# A minibinder for PTS sugar transporter subunit IIA

The target is bacterial PTS sugar transporter subunit IIA: MNISTLLNERLILPNLTATTKQHVMEEVVKHLAEVQTGINAQELLKALLEREKLGSTGIGNGIAIPHGKLAGLSDIILVFARSTGGVPFEAIDGKPIHLIFLLVAPASSTGGHLKALARLSRLLKNDEFRHALLSAPTAADIMKTIAGEDSRIAV

The starting binder, 64 residues long: DESDERIIRIFKRLLRSAAQDNDTSMFRRILREAQREQRNFENEDDRIELRILIIVLRDALEEA

Co-folded model of the target and the binder:
């Protein structure tokens, strides 16, 4: 599965303004509901926060992968967001997060997001890729960076 | 480093076997061991992989 087929520039937020874990998720969800039809923002936020209660998706190294299921979807949705200043996210290494990969899976799918998480793991192992995402100046450059790394890694 | 990668491969093999057998108690055991091991990992990139594996395990247990 190629992650870059799930993204476009409208699904990239290069300059988050929120400064708390909850506000970051609210900001990303609000944006998604504005650019994507059929998104119930309150339902999505609830699903994301409920998933975080199982254990933070702040996996360290400035990365979070918040995710949840939403009724009425037919396909997985990916949103990338960046905070230059960093946001506390209860990450396992105790450090703020800067790179956020938000996944929304159809509620009807069993484990549908697991393939996307596995692919993200392969991209995020690359330190140069992580640094390129931090330094990219625009959503267009971020999209190029993700697409380039995704095509570099074999299926 | 190389031992961290071998540990991740072992967890992935155990996970595949437990998934084939629908062995929820094995999933919990793998999760507990993976959580313990992540603090001992020296390689940053391997820690990312292990932490995503932990997320996958928790999600699978929630659906089971």
């Amino acid at each position: 599965m190629n992650i870059s087929t799930l993204l476009n520039e409208r699904l990239i937020l290069p300059n988050l303004t929120a400064t708390t874990k909850q506000h970051v998720m609210e900001e990303v969800v609000k944006h998604l509901a504005e650019v994507q039809t059929g998104i119930n923002a309150q339902e999505l936020l609830k699903a994301l926060l409920e998933r975080e209660k199982l254990g933070s998706t702040g996996i360290g190294n400035g990365i979070a992968i918040p995710h949840g299921k939403l009724a009425g979807l037919s396909d997985i949705i990916l949103v990338f967001a960046r905070s230059t200043g960093g946001v506390p996210f209860e990450a396992i290494d105790g450090k703020p997060i800067h790179l956020i990969f938000l996944l929304v899976a159809p509620a009807s799918s069993t484990g549908g997001h697991l393939k996307a998480l596995a692919r993200l793991s392969r991209l995020l192992k690359n330190d140069e890729f992580r640094h390129a995402l931090l330094s990219a100046p625009t959503a267009a450059d971020i999209m190029k960076t993700i697409a380039g790394e995704d095509s570099r890694i074999a299926v | 480093d190389e031992s961290d990668e071998r540990i991740i491969r072992i967890f992935k093999r155990l996970l595949r076997s437990a998934a084939q057998d629908n062995d929820t108690s094995m999933f919990r055991r793998i999760l507990r061991e993976a959580q313990r091991e992540q603090r001992n990992f020296e390689n940053e990139d391997d820690r990312i992989e292990l932490r995503i594996l932990i997320i996958v395990l928790r999600d699978a247990l929630e659906e089971a």

Every structure and every change in binding here is computed, not measured.

## The C-terminal end of helix 3

Round one puts p.Arg58Gln on the binder: predicted binding is up against the starting design. Arg58, in helix 3, only grazes the target's Leu54 and Gly55, whereas glutamine hydrogen-bonds to the target's Arg51. A neutral amide plausibly suits that positive neighbor better than another arginine does. This variant becomes the reference, the design we build on and compare with.

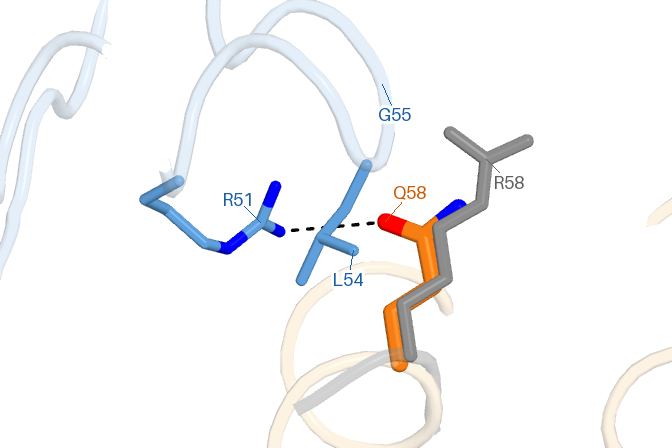
Binder substitution p.Arg58Gln, old side chain gray and new orange, with target Arg51, Leu54 and Gly55 in blue. In every panel, a dashed line is a polar contact in that particular model; only those that persist from model to model count as bonds in the text.

Under p.Glu63Arg, in round two, predicted binding is worse. The binder's Glu63 forms a salt bridge with the target's Lys69. Arginine puts a positive charge beside that lysine, probably turning attraction into repulsion. We keep the glutamate.

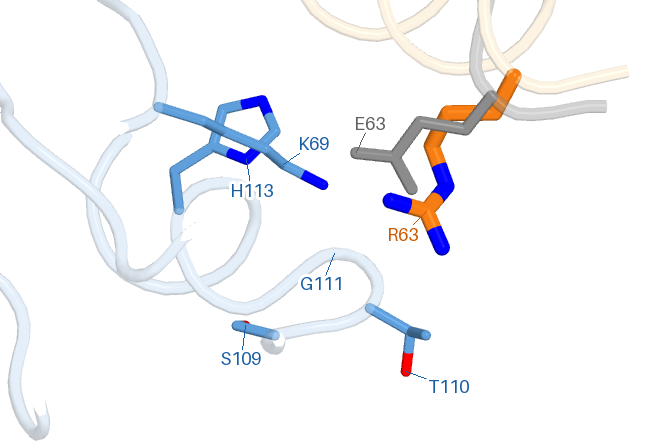
Binder p.Glu63Arg near target Lys69, Gly111 and His113.

In round three, introducing p.Gln38Phe, p.Ile55Arg and p.Glu62Asp is expected to lower binding sharply. In the reference, Gln38 of helix 2 brushes target Ile92, Ile55 rests on target Thr57, Ile59 and Ile65, and Glu62 lies against target Leu54. The variant has no reliable bound structure. Forcing arginine into a largely nonpolar patch is a reasonable suspect, but we cannot separate the three substitutions, and none is kept.

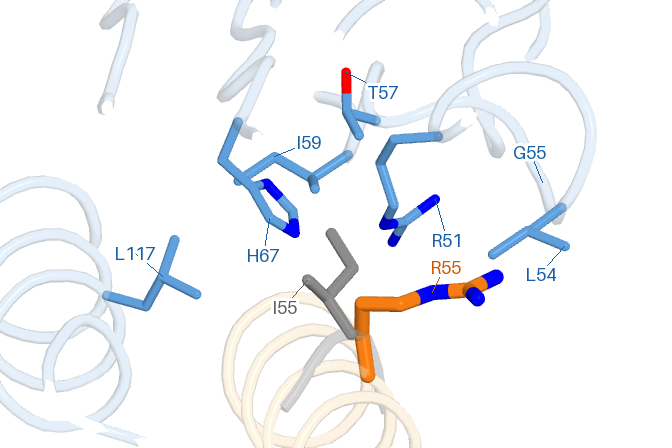
Binder p.Ile55Arg among target Thr57, Ile59, His67 and Leu117.

Round four's p.Asp59Ser is predicted to make the binder far less potent than the reference. The binder's Asp59 forms a salt bridge with target Arg51 and hydrogen bonds with target His67 and His113. Serine is shorter and uncharged, so it presumably cannot serve all these partners, and no dependable binding mode emerges. The aspartate stays.

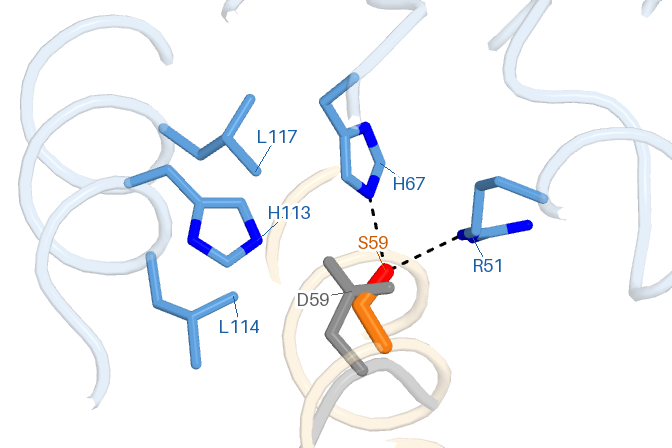
Binder p.Asp59Ser facing target Arg51, His67 and His113.

## Polar contacts along helix 3

Here is the prediction for round five, p.Gln38Glu with p.Glu44Tyr: binding is down. Binder position 38 loses its faint touch on target Ile92. At the start of helix 3, tyrosine still leans on target Asn61, but trades the glutamate's hydrogen bond to that residue for one to target Asp93. The binder's Ile48 also comes away from target Leu124. The new bond apparently fails to offset the losses, and we drop the pair.

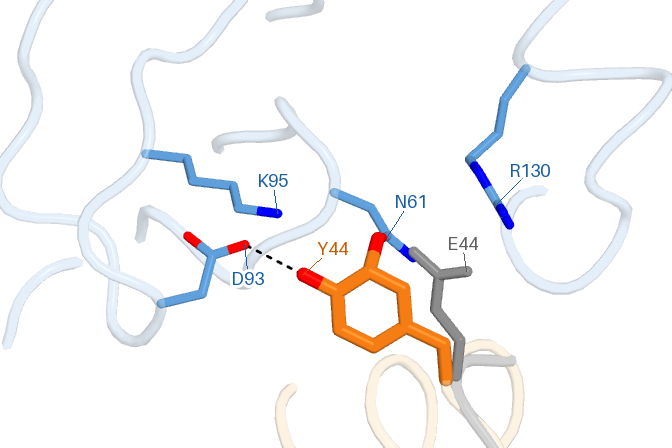
Binder p.Glu44Tyr near target Asn61, Asp93 and Arg130.

Round six places p.Asp59Leu on the binder: predicted binding is far below the reference, with no trustworthy complex. Leucine is close to aspartate in shape, but offers target Arg51, His67 and His113 neither charge nor hydrogen bonds. Together with the serine result, this suggests that the site needs the carboxylate itself, so we retain it.

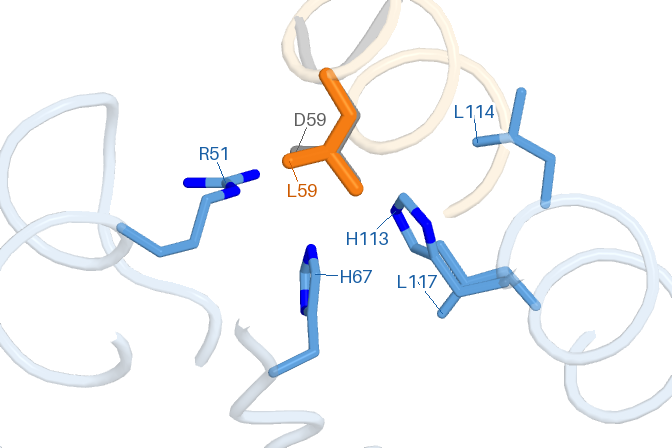
Binder p.Asp59Leu, laid onto the earlier design's pose, beside target Arg51, His67 and His113.

Under round seven's p.Glu49Asn, p.Arg51Met and p.Glu63Pro, modelled binding is much worse. These remove the binder's charges opposite target Lys125 and Lys69. They also remove the binder's own Arg51, which hydrogen-bonds to the backbone of target Ile59 and lies across that residue and target Ile92. Proline may disturb the end of the helix as well. With no convincing bound structure, we cannot apportion the blame, and the reference stands.

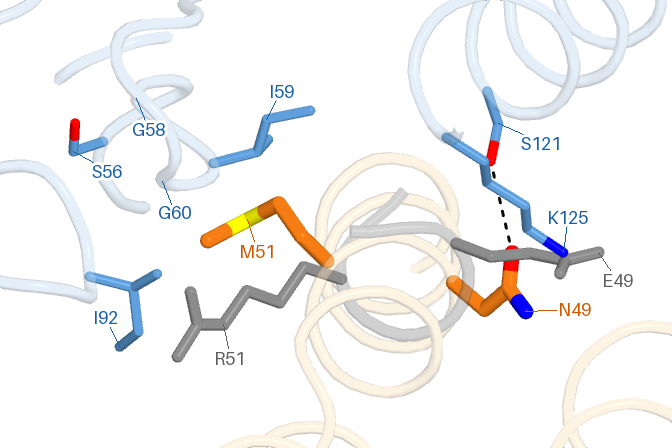
Binder p.Arg51Met and p.Glu49Asn with target Ile59, Ile92, Ser121 and Lys125.

## The nonpolar face of helix 3

In round eight, introducing p.Ile48Val and p.Gln58Leu is expected to lower binding. The binder's Ile48 touches target Asn61, Leu124 and Arg130, and the shorter valine no longer reaches the arginine. Leucine at binder position 58 gives up the hydrogen bond to target Arg51 and only skims that residue and target Leu54. Either loss could matter, and neither substitution is kept.

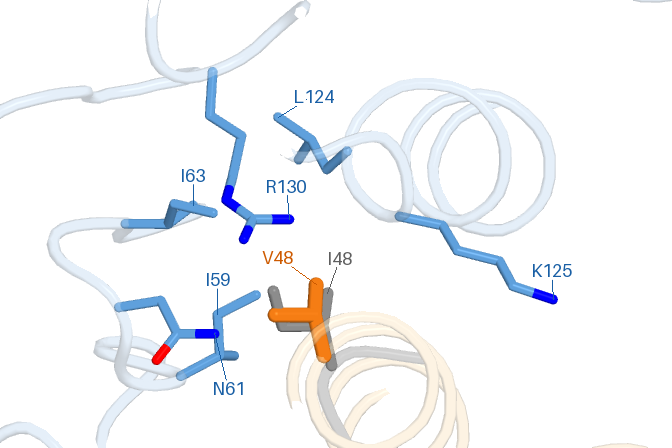
Binder p.Ile48Val near target Asn61, Leu124 and Arg130.

Round nine's p.Asp46Tyr and p.Ile52Leu are predicted to leave the binder less potent. Asp46 has a salt bridge with target Lys125, while tyrosine finds no lasting partner. Leucine at position 52 keeps target Ile59 and Ser121 but loses target Leu117. Elsewhere, binder Glu44 loses its hydrogen bond to target Asn61, and binder Ile48 its contact with target Leu124. Lost charge pairing and looser packing may both contribute, and we discard the pair.

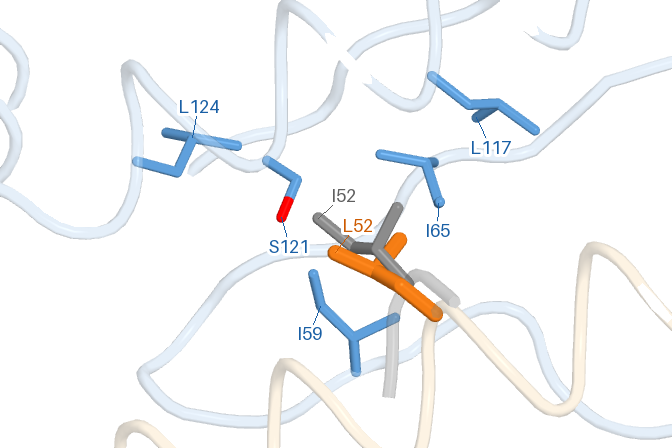
Binder p.Ile52Leu among target Ile59, Leu117 and Ser121.

The computed call for p.Ile55Leu, in round ten, is that binding is up. Leucine sits on the same target residues as isoleucine: Thr57, Ile59 and Ile65. The contacts therefore do not explain the gain, though leucine generally favors a helix more and may fit this patch more comfortably. This is the new reference.

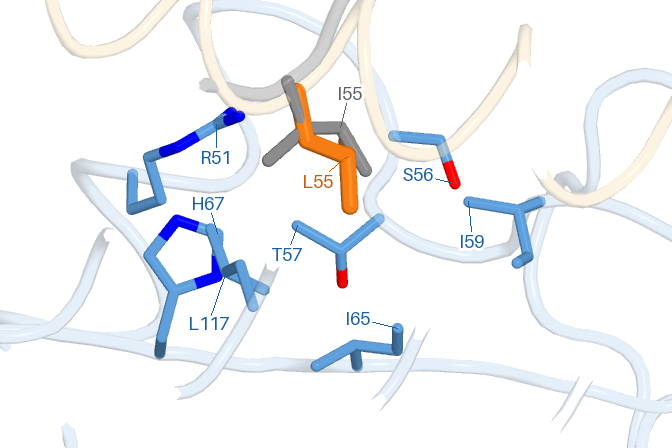
Binder p.Ile55Leu against target Thr57, Ile59 and Ile65.

## The start of helix 3 and the patch around target Leu114

Round eleven puts p.Asp45Gly and p.Glu49Asp on the binder: predicted binding is about level with the reference. Glycine gives up Asp45's salt bridge with target Arg130 and most of its contact with target Lys125. Asp49 preserves the glutamate's salt bridge to that lysine and adds a hydrogen bond to target Ser121. Binder Leu55 gains contact with target His67, while binder Glu44 loses its hydrogen bond to target Asn61. These shifts may cancel or simply matter little, and the reference is unchanged.

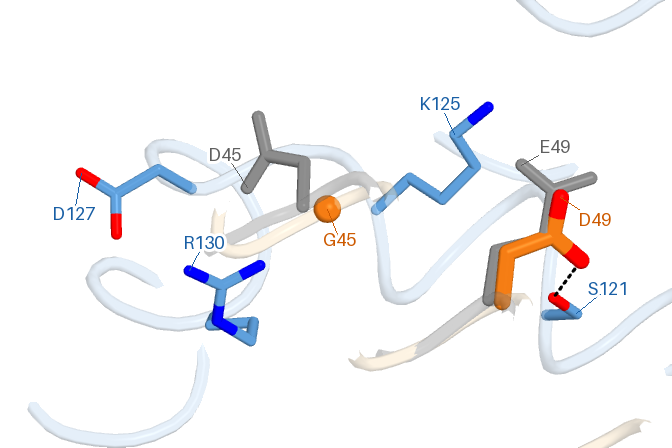
Binder p.Glu49Asp and p.Asp45Gly near target Ser121, Lys125 and Arg130.

Under p.Glu44Phe, in round twelve, predicted binding is worse. In this reference, the binder's Glu44 hydrogen-bonds to target Asn61 and forms a salt bridge with target Arg130, although it lies close to the like-charged target Asp127. Phenylalanine touches the asparagine and arginine without either bond. Binder Ile48 also leaves target Asn61, and binder Leu55 leaves target Ile65. As with tyrosine, a bulky ring here seems to unsettle packing further along the helix, so we set it aside.

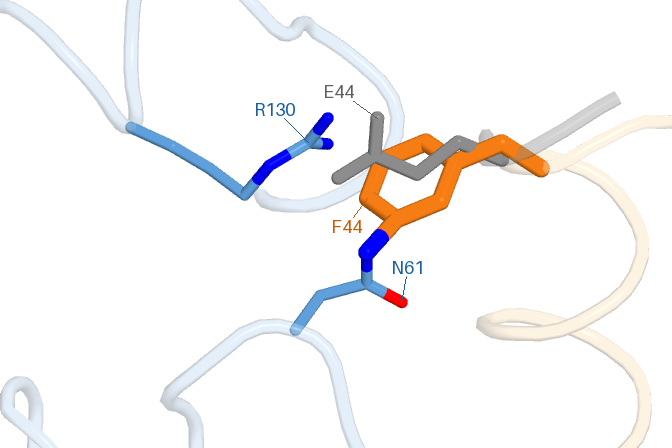
Binder p.Glu44Phe beside target Asn61 and Arg130.

In round thirteen, introducing p.Asp45Gly with p.Val56Gln is expected to raise binding. Gly45 again forfeits the salt bridge to target Arg130. Gln56 keeps the valine's contacts with target Leu114 and Leu117 and adds a hydrogen bond to the Leu114 backbone. Binder Asp46 gains a salt bridge with target Lys125, and binder Leu55 reaches target His67. Glutamine's ability both to pack and to hydrogen-bond is an appealing explanation, but it is not tested alone. Both substitutions enter the reference.

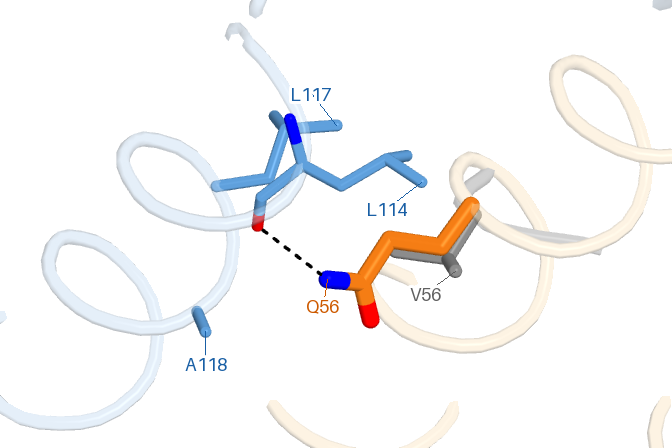
Binder p.Val56Gln with target Leu114, Leu117 and Ala118.

Round fourteen's p.Ile10Leu, p.Glu44Val and p.Ala60Leu are predicted to make the binder more potent. Position 10, in helix 1, has no steady contact with the target before or after. Val44 still rests on target Asn61, shedding both the salt bridge to target Arg130 and the like-charge approach to target Asp127, without the bulk of a ring. Leu60 reaches target Leu114, where alanine had no consistent contact. Added nonpolar packing and relieved repulsion could each help, and all three go into the reference together.

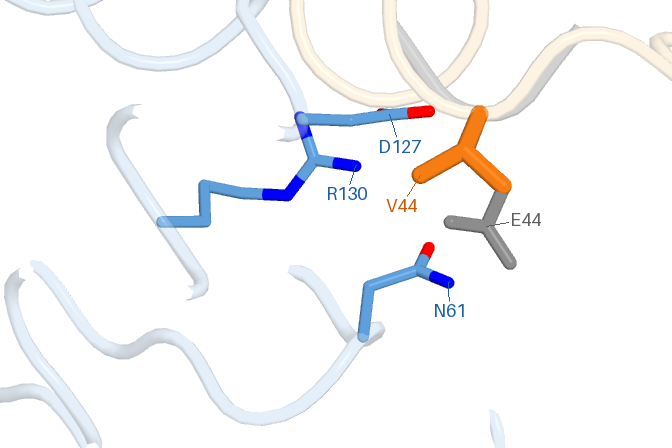
Binder p.Glu44Val near target Asn61, Asp127 and Arg130.

## Around target Ser121 and Lys125

Here is the prediction for round fifteen, p.Glu49Asp alone: binding is essentially flat. As before, aspartate maintains the salt bridge with target Lys125 and picks up a hydrogen bond to target Ser121. Either acid appears to serve, so an extra hydrogen bond need not bring a gain. We stay with glutamate.

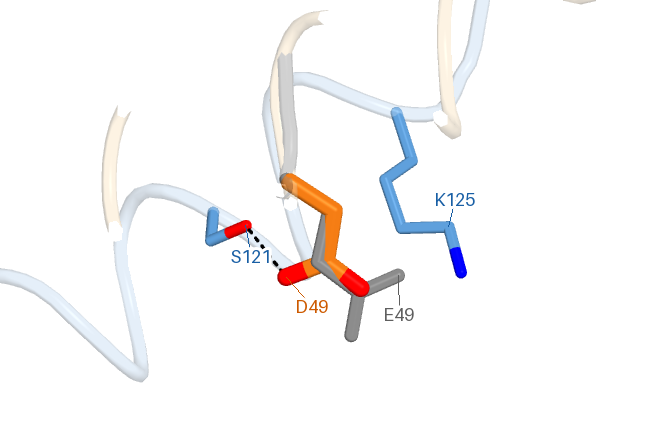
Binder p.Glu49Asp beside target Ser121 and Lys125.

Round sixteen puts p.Ile8Ala, p.Glu49Asp and p.Ile52Val on the binder: predicted binding is about the same as the reference. Position 8, in helix 1, stays clear of the target, and Asp49 repeats its bonds to target Ser121 and Lys125. Val52 holds on to target Leu117 and Ser121 but loses the isoleucine's contacts with target Ile59 and Ile65, at no evident cost in this combination. None of the three is adopted.

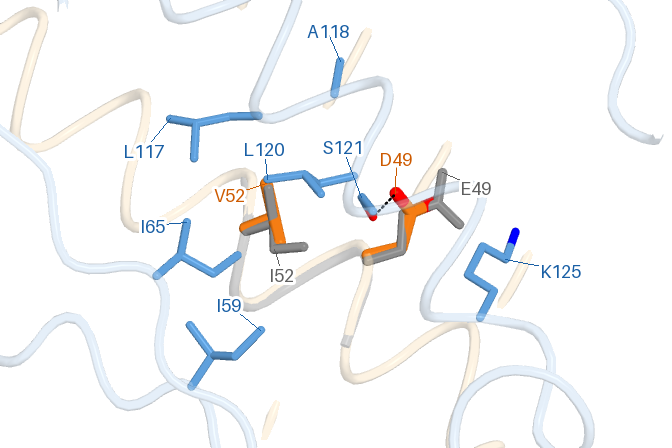
Binder p.Ile52Val and p.Glu49Asp among target Ile59, Ile65, Leu117, Ser121 and Lys125.

## What this target wants

The best design overall comes from round fourteen and carries p.Ile10Leu, p.Glu44Val, p.Asp45Gly, p.Ile55Leu, p.Val56Gln, p.Arg58Gln and p.Ala60Leu. It is predicted to bind far better than the starting design, with a confidently modelled interface.

Its sequence is: DESDERIIRLFKRLLRSAAQDNDTSMFRRILREAQREQRNFENVGDRIELRILILQLQDLLEEA

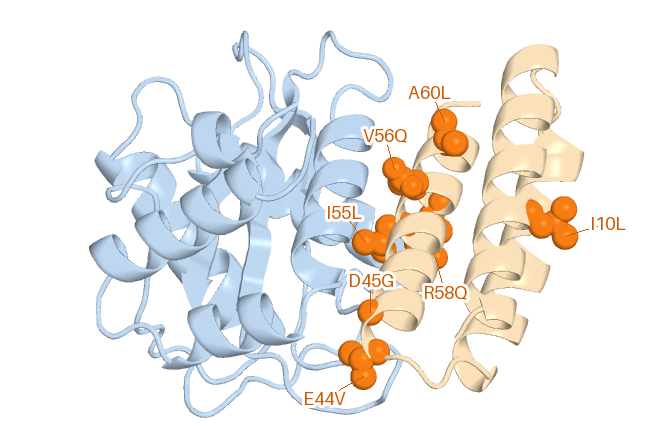
The whole final complex, target pale blue and binder pale orange, with side chains that differ from the start as orange spheres.

Helix 3 carries the interface, and the predictions favor aliphatic side chains along its middle. These are the binder's Ile48 against target Ile63 and Arg130, Leu55 on target Thr57, Ile59 and Ile65, and a beta-branched residue at position 52 against target Leu117. Gln56 and Leu60, each adopted alongside other substitutions, cover target Leu114.

Around this core, the predictions favor matched polar partners. The clearest case is the binder's Asp59, facing target Arg51, His67 and His113, with the neutral binder Gln58 also bonding to that arginine. Acids at binder positions 46 and 49 meet target Lys125, and binder Glu63 meets target Lys69. The binder's Arg51 bonds to the target backbone at Ile59, though its importance is never tested alone.

The predictions argue against removing the carboxylate at binder position 59, placing a positive charge at 63, or putting an aromatic ring at 44, where the compact valine is accommodated. More tentatively, they also discourage a charged side chain at position 55, in the nonpolar center of the interface.